Biochemist: The target is a transposase IS3/IS911 family protein: MSGKRYPEEFKIEAVKQVVDRGHSVSSVATRLGITTHSLYAWIKAYGPDSSTNKVQSDAQAEVVY

The starting design is a 91-residue minibinder: PPPGELDVDAITSEVLDAVSEAMEDIAKLEKSPEKIKRKIRDLVDILKAELRSDIAKLKSEAQKQKLRDLIAQLDMMAADVIKEVDAKAAQ

Predicted complex (target, then binder):
Amino acid sequence: MSGKRYPEEFKIEAVKQVVDRGHSVSSVATRLGITTHSLYAWIKAYGPDSSTNKVQSDAQAEVVY
Amino acid sequence: PPPGELDVDAITSEVLDAVSEAMEDIAKLEKSPEKIKRKIRDLVDILKAELRSDIAKLKSEAQKQKLRDLIAQLDMMAADVIKEVDAKAAQ
Repeated sequence: MSGKRYPEEFKIEAVKQVVDRGHSVSSVATRLGITTHSLYAWIKAYGPDSSTNKVQSDAQAEVVY
Repeated sequence: PPPGELDVDAITSEVLDAVSEAMEDIAKLEKSPEKIKRKIRDLVDILKAELRSDIAKLKSEAQKQKLRDLIAQLDMMAADVIKEVDAKAAQ
């Protein structure tokens, strides 16, 4: 069932849950029934410019070690 | 263990679909070649970090290698799109 696409408005709203409302990527992804990978991709496509987009995965934060 | 087990084949399919769609959307929504390239790099960076975390959780070397191959494929996809962006900017 790969190749399923979501309406643009749905993806934008999911991104707002993380970026504007501060919900974790994990919690939003679980609630929507999608992978965290998909939600991160949506955040980078539909969220604010990368220079101001502070969303990181937990893995990115730990690698800086 | 099987409960909460990572489904490597599903991850691979969903990541590839999401990345292809996101790269198309980035290219349509952004007018600046430099912003397009930055968003594409950031997209790939965050997904590679997630995939590396997934690899660390796996026990099977075959499954680890599938995700390493996916990481390499994401790098190739980004390089291809960046090359096309640069080619169009040079027209």

Where do they meet?

Structural biologist: The binder's first two helices lie against the target's helix running from Thr36 to Tyr46. Helix 1 also reaches target Arg5 and Lys11, while helix 2 reaches the stretch from Ser50 to Gln60. These structures and binding effects, however plausible, are computed rather than measured.

Biochemist: The first round changes binder Asp42 to Leu and Asp54 to Glu, both in helix 2. Asp42 grazes target Lys44 and Ser50, and Asp54 hydrogen-bonds to target His37. Which way, if any, does binding move?

Structural biologist: Sharply downward, in the prediction. No reliable binding arrangement emerges, and the two mutations' effects cannot be separated. The start remains the incumbent, the best design so far, on which each new variant is built.

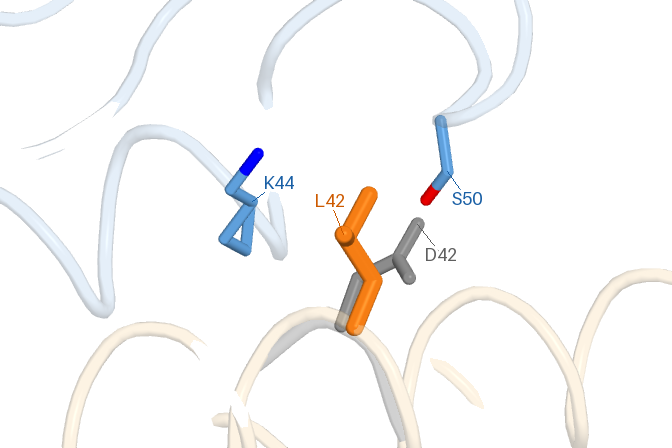
Asp42 to Leu, overlaid on the earlier pose, with the old side chain gray, the new one orange, and target Lys44 and Ser50 blue. Dashes in these pictures mark polar contacts in a single prediction; the text follows the consensus of the predictions, so the two can differ.

Biochemist: In helix 2, Arg38 rests against target Ser50, and Asp45 brushes target Gln60. Good or bad for binding: Arg38 to Glu with Asp45 to Leu?

Structural biologist: Bad, as modelled. Neither new residue keeps a steady contact. Binder Ala22 gains target Ala41, but helix 2 loses packing on target Gln56, Ala59 and Gln60. Glu38 may be repelled by target Asp49, though either mutation could be responsible.

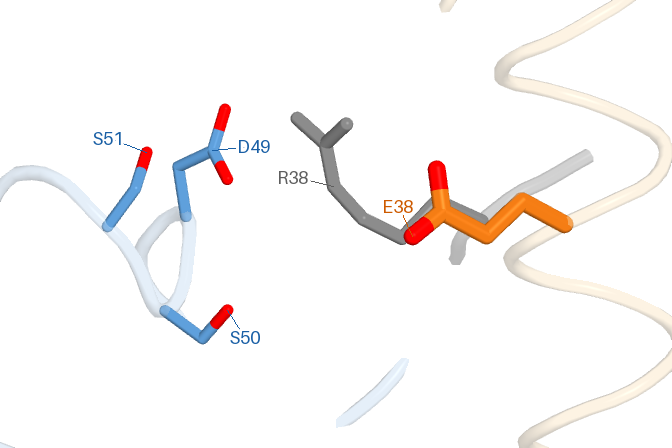
Arg38 to Glu, with target Asp49, Ser50 and Ser51.

Biochemist: Lys39 in helix 2 hydrogen-bonds to the backbone of target Ala45. Is the binder worse than the incumbent after Lys39 to Arg?

Structural biologist: Yes, it is predicted to bind worse, and its placement becomes uncertain. The charge is unchanged, so perhaps arginine's broad tip fits the end of the target helix less well than lysine's compact amine.

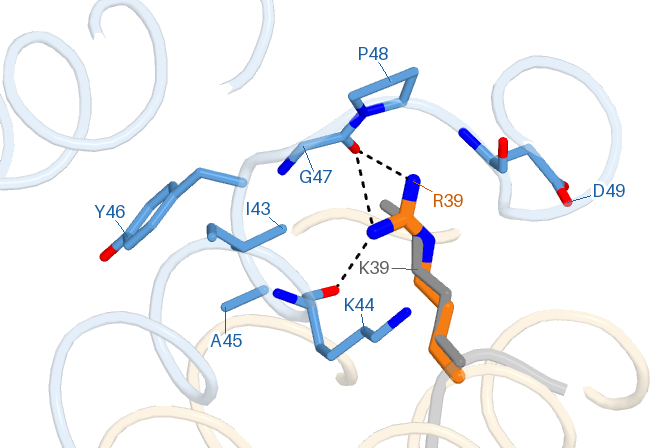
Lys39 to Arg, with target residues Ile43 through Asp49.

Biochemist: Ala22 in helix 1 lightly touches target Ala41 and Ala45. Does Ala22 to Glu enhance affinity over the incumbent?

Structural biologist: No, predicted affinity is greatly diminished, with no convincing complex. A long, charged side chain probably finds neither room nor a partner against those two alanines.

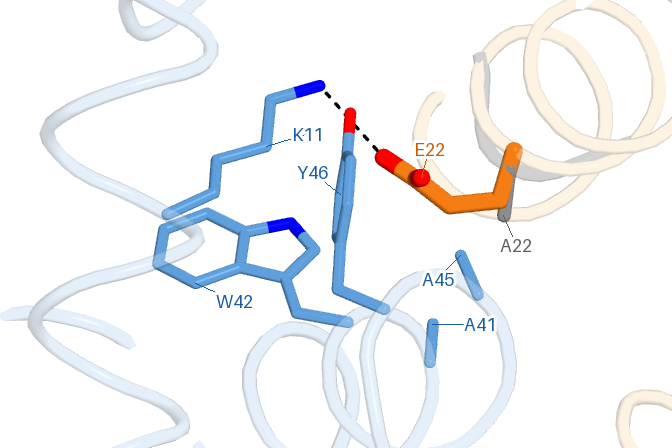
Ala22 to Glu, with target Lys11, Ala41, Trp42, Ala45 and Tyr46.

Biochemist: Glu50 in helix 2 lies against target Tyr40 and Ser57, hydrogen-bonding to the serine. Is binding enhanced by Glu50 to Val?

Structural biologist: No, computed binding is much diminished, and the binder has no settled position. Valine likely lacks the reach and the polar tip that this spot calls for.

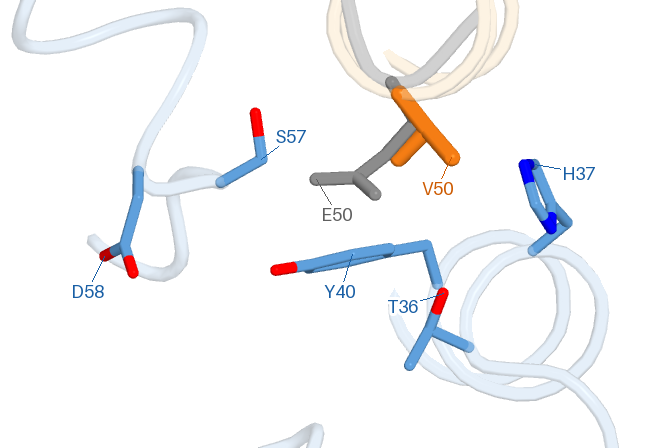
Glu50 to Val, overlaid on the earlier pose, with target Thr36, His37, Tyr40 and Ser57.

Biochemist: Back to binder Asp42, at the edge of target Lys44 and Ser50. If we swap in Asp42 to Arg alone, does the binder hold on any differently?

Structural biologist: Yes, it is expected to lose much of its hold. There is no dependable structure to inspect, but replacing a small acid with a long cation beside target Lys44 plausibly brings repulsion and crowding.

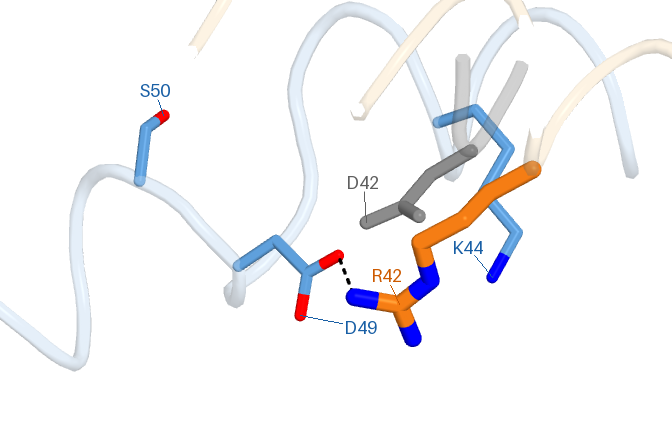
Asp42 to Arg, with target Lys44, Asp49 and Ser50.

Biochemist: Ala18 in helix 1 only just reaches target Ser38 and Ala41. In what direction, if any, would Ala18 to Val move binding?

Structural biologist: Upward, by prediction, so Val18 is carried forward in a new incumbent. It nestles against both residues, probably filling a small gap. Binder Glu14 gains a hydrogen bond to target Ser38, and binder Lys39 one to the backbone of target Gly47, although some packing on target His37, Lys44 and Ala59 is lost.

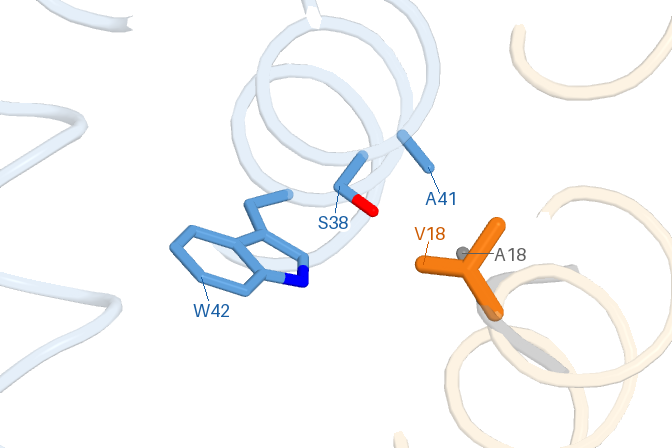
Ala18 to Val, with target Ser38, Ala41 and Trp42.

Biochemist: In helix 2, Asp42 now hydrogen-bonds to target Ser50, while Ile46 sits among target Tyr40, Lys44, Gln56 and Gln60. Is Asp42 to Tyr with Ile46 to Trp good or bad for binding?

Structural biologist: Very bad, in the model, which cannot place the binder with confidence. Two large aromatic side chains a turn apart may overcrowd this face, but neither can be blamed individually.

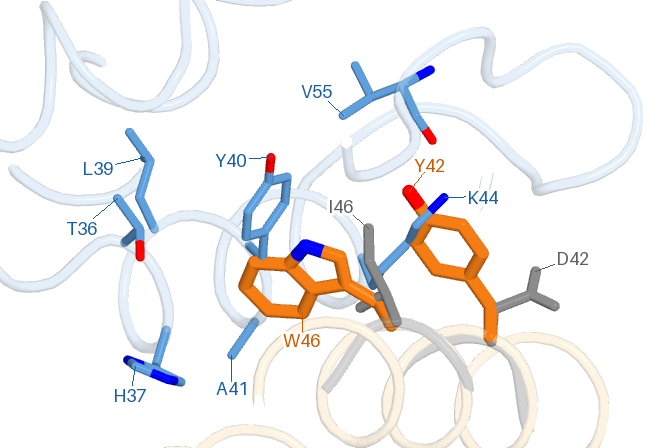
Ile46 to Trp and Asp42 to Tyr, overlaid on the earlier pose, with target residues including Tyr40, Lys44 and Val55.

Biochemist: Binder Val18 sits against target Ser38 and Ala41. Does Val18 to Tyr make a worse binder than the incumbent?

Structural biologist: Yes, predicted binding is far worse, with no clear docking arrangement. Taking alanine, valine and tyrosine together, the space seems to suit a small branched group but not a ring.

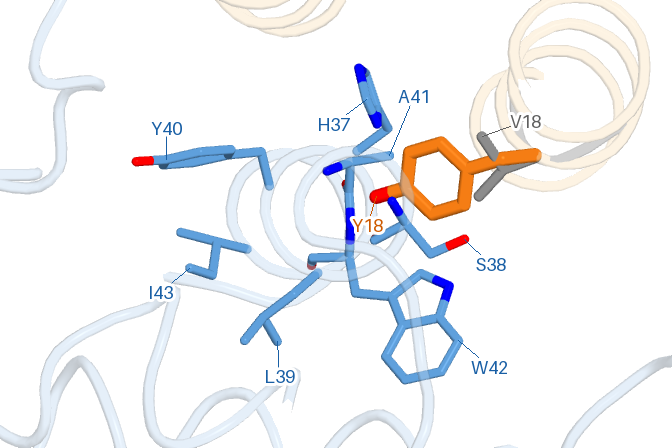
Val18 to Tyr, overlaid on the earlier pose, with target residues His37 through Ile43.

Biochemist: Glu14 in helix 1 leans on target Thr35 and hydrogen-bonds to it and to Ser38. Does the Glu14 to Ser variant show enhanced affinity?

Structural biologist: No, modelled affinity falls steeply, and the complex is poorly defined. Serine can form hydrogen bonds, but is probably too short to bridge those two hydroxyls.

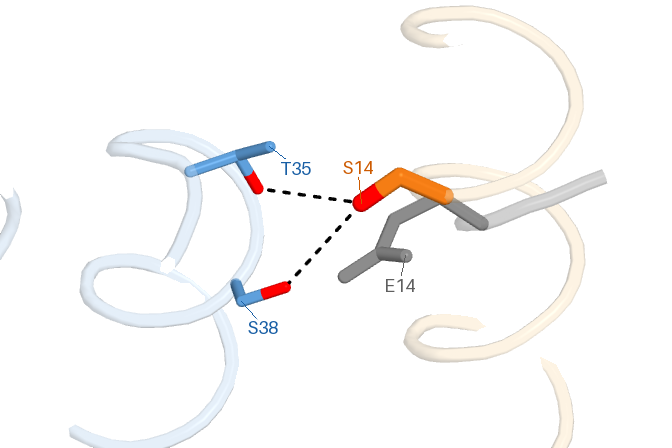
Glu14 to Ser, with target Thr35 and Ser38.

Biochemist: Take the same glutamate, bonded to target Thr35 and Ser38. Is binding enhanced by Glu14 to His?

Structural biologist: No, it is predicted to be greatly diminished, again without a trustworthy pose. Histidine is longer than serine and still polar, which suggests that the site wants the carboxylate itself, with its charge and paired acceptor oxygens.

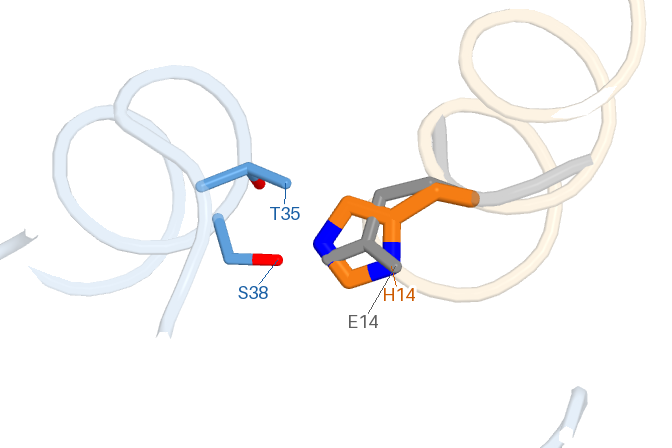
Glu14 to His, overlaid on the earlier pose, with target Thr35 and Ser38.

Biochemist: Leu43 in helix 2 presses on target Ala41. With Leu43 to Phe, does the binder hold on any differently?

Structural biologist: Yes, its computed hold is far weaker, and its position is unresolved. Both side chains are hydrophobic, so the rigid ring is likely too bulky this close to the target helix.

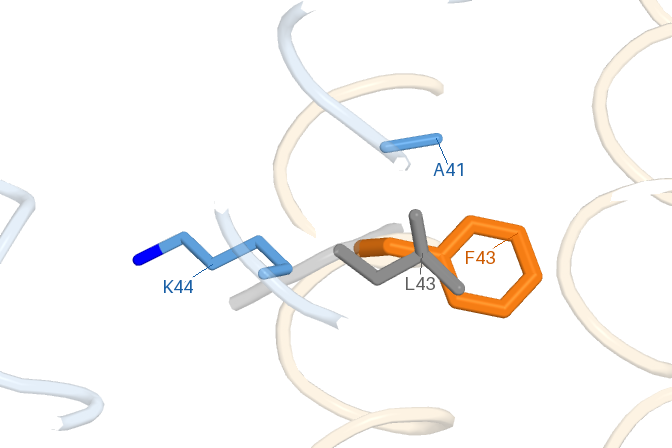
Leu43 to Phe, with target Ala41 and Lys44.

Biochemist: Glu21 in helix 1 forms salt bridges with target Arg5 and Lys11, and Leu47 in helix 2 contacts target His37. Which way would Glu21 to Asp with Leu47 to Glu move binding?

Structural biologist: Far downward, as predicted. Asp21 keeps target Lys11 but loses Arg5. Glu47 hydrogen-bonds to target His37 and the Ala41 backbone, while binder Lys39 loses its bonds to the target backbone. The shorter acid or the cost of burying a charge could be responsible; new hydrogen bonds do not guarantee a gain.

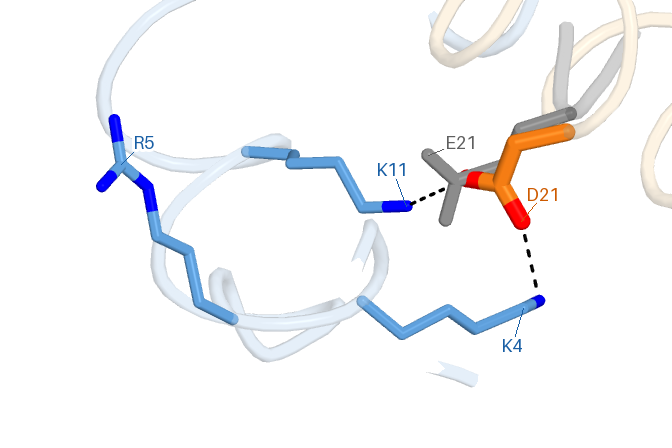
Glu21 to Asp, with target Lys4, Arg5 and Lys11.

Biochemist: Binder Ile46 touches target Tyr40, Lys44, Gln56 and Gln60. Good or bad for binding: Ile46 to Leu?

Structural biologist: Very bad, according to the prediction. Leucine keeps Tyr40 and Lys44 but misses both glutamines. Binder Arg38 also leaves target Ser50, and binder Lys39 loses its hydrogen bonds. These side chains are isomers, so the position of the branch appears to matter.

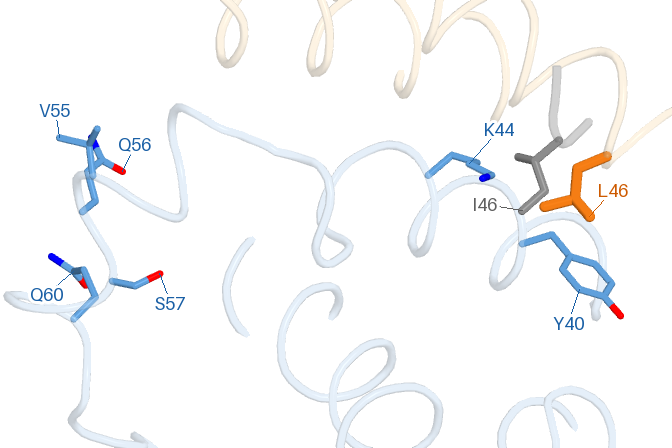
Ile46 to Leu, with target Tyr40, Lys44, Val55, Gln56, Ser57 and Gln60.

Biochemist: Now the reverse exchange, at binder Leu43, which rests on target Ala41. Is the binder worse after Leu43 to Ile?

Structural biologist: Yes, it is expected to bind far worse. Ile43 meets target Lys44 and Ala45 instead. Binder Lys39 loses target Gly47, binder Ile46 loses target Gln60, and binder Glu50 shifts toward target Thr36 and His37. Branching next to the backbone may alter how helix 2 sits.

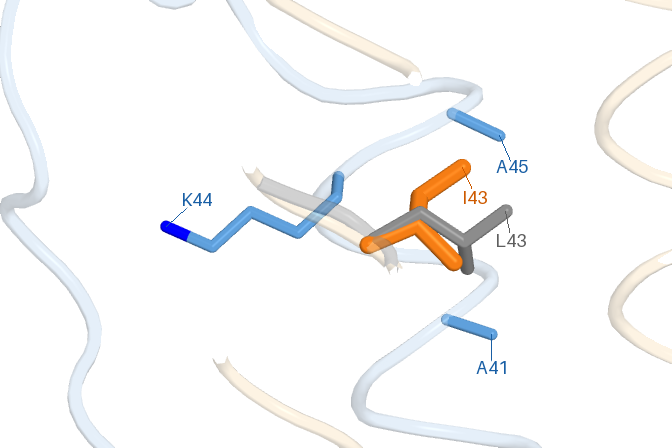
Leu43 to Ile, with target Ala41, Lys44 and Ala45.

Biochemist: Asp17 in helix 1 skims target Ser2 and Gly3. Does Asp17 to Tyr give enhanced affinity over the incumbent?

Structural biologist: Yes, predicted affinity is enhanced, and Tyr17 joins Val18 in the incumbent. It lies against target Arg5 and hydrogen-bonds to the backbone of Gly3 and Arg5, plausibly securing the target's N-terminal loop. Binder Glu14 and Glu21 gain salt bridges to target Arg5 and Lys4 respectively, and binder Glu50 trades target Ser57 for Thr36.

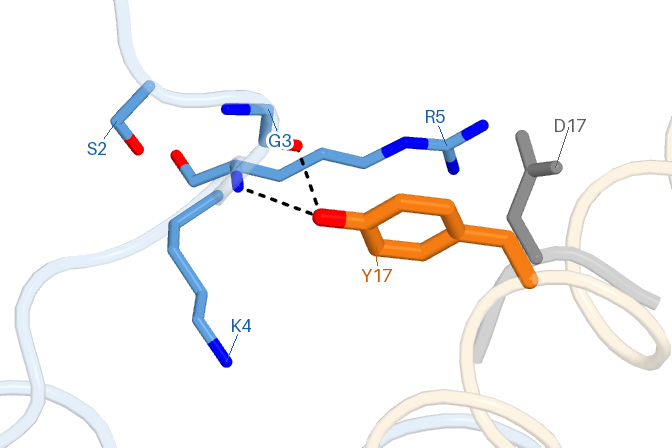
Asp17 to Tyr, with target Ser2, Gly3, Lys4 and Arg5.

Biochemist: Further along helix 1, Asp25 now pairs with target Lys4 and both touches and hydrogen-bonds to target Tyr46. Binder Lys28 has no regular partner. Is binding enhanced by Asp25 to Ile with Lys28 to Arg?

Structural biologist: Yes, enhanced in the model, and both mutations enter the incumbent. Ile25 covers target Ala45 and Tyr46, and Arg28 forms a salt bridge with target Glu8. Binder Glu21 gives up target Lys4 and hydrogen-bonds to Trp42, while helix 2 gains contacts with target Asp49 and Ser50. Hydrophobic packing and the new charge pair may both help, but their shares are unknown.

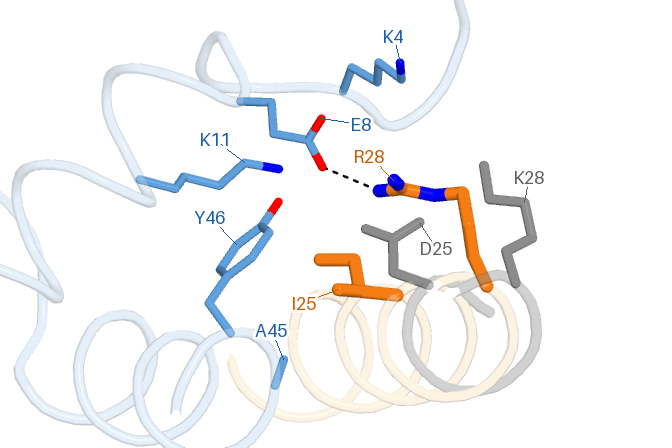
Asp25 to Ile and Lys28 to Arg, with target Lys4, Glu8, Lys11, Ala45 and Tyr46.

Biochemist: Binder Glu50 now hydrogen-bonds to target Thr36 and lies along His37 and Tyr40. If we swap in Glu50 to Trp, does the hold change?

Structural biologist: Yes, the predicted hold weakens. The binder adopts a different pose, with Trp50 against target Arg31, Leu32 and Gly33. As with valine, a largely nonpolar side chain seems a poor substitute for the flexible acid.

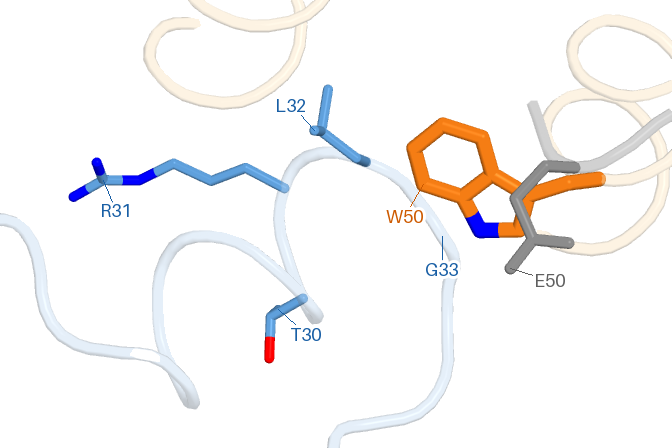
Glu50 to Trp, with the old binder overlaid on the new pose beside target Thr30, Arg31, Leu32 and Gly33.

Biochemist: Ser13 in helix 1 makes no lasting contact with the target. In what direction, if any, would Ser13 to Ala move binding?

Structural biologist: In neither; computed binding stays about the same, and the incumbent keeps its serine. Alanine finds no steady partner either, which probably explains the indifference.

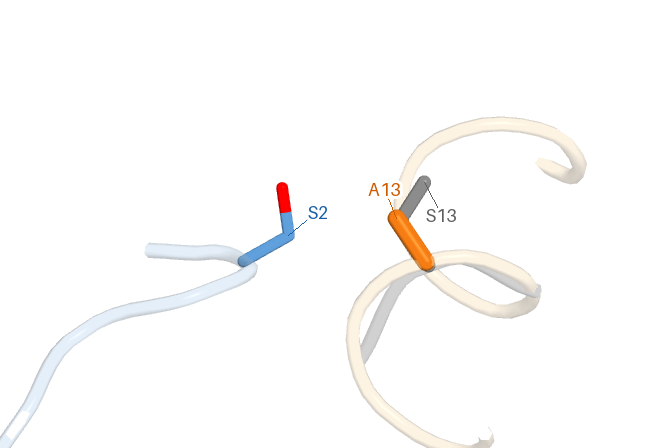
Ser13 to Ala, with target Ser2.

Biochemist: Which design comes out best across the rounds?

Structural biologist: The one carrying Asp17 to Tyr, Ala18 to Val, Asp25 to Ile and Lys28 to Arg. It is predicted to bind far better than the start, with a confidently modelled interface. Its sequence is: PPPGELDVDAITSEVLYVVSEAMEIIARLEKSPEKIKRKIRDLVDILKAELRSDIAKLKSEAQKQKLRDLIAQLDMMAADVIKEVDAKAAQ

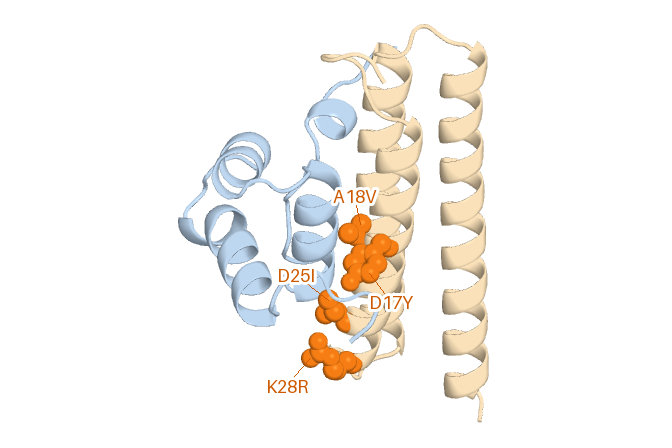
The whole final complex, with the target pale blue, the binder pale orange and the side chains that differ from the start as orange spheres.

Biochemist: So what does this target want from a binder?

Structural biologist: The predictions favor closely fitted nonpolar side chains along the target helix, bordered by polar groups with enough reach. On binder helix 1, that means valine at 18 and little alanine at 22 over target Ala41. Glutamate at 14 serves target Thr35, Ser38 and Arg5, and tyrosine at 17 engages the target's N-terminal loop. Binder Ile25 and Arg28 are favored as a pair, facing target Tyr46 and Glu8, while binder Glu21 pairs with target Lys11.

On helix 2, they favor Lys39 for the target backbone at Ala45 and Gly47, Asp42 beside target Lys44 and Ser50, and Glu50 by target Thr36 and Tyr40. Shape matters for binder Leu43 and Ile46, where even an isomer is predicted to bind far worse. Binder Arg38 meets target Asp49, and binder Leu47 and Asp54 meet target His37, but these, like Glu21, change only in paired mutations, so their individual importance is less certain.

The predictions argue against aromatic bulk at binder positions 18, 43 and 50, glutamate at 22, arginine at 39 or 42, and giving up the glutamates at 14 and 50. A lightly touching position can offer room for improvement, provided the new side chain suits both the space and the chemistry opposite it.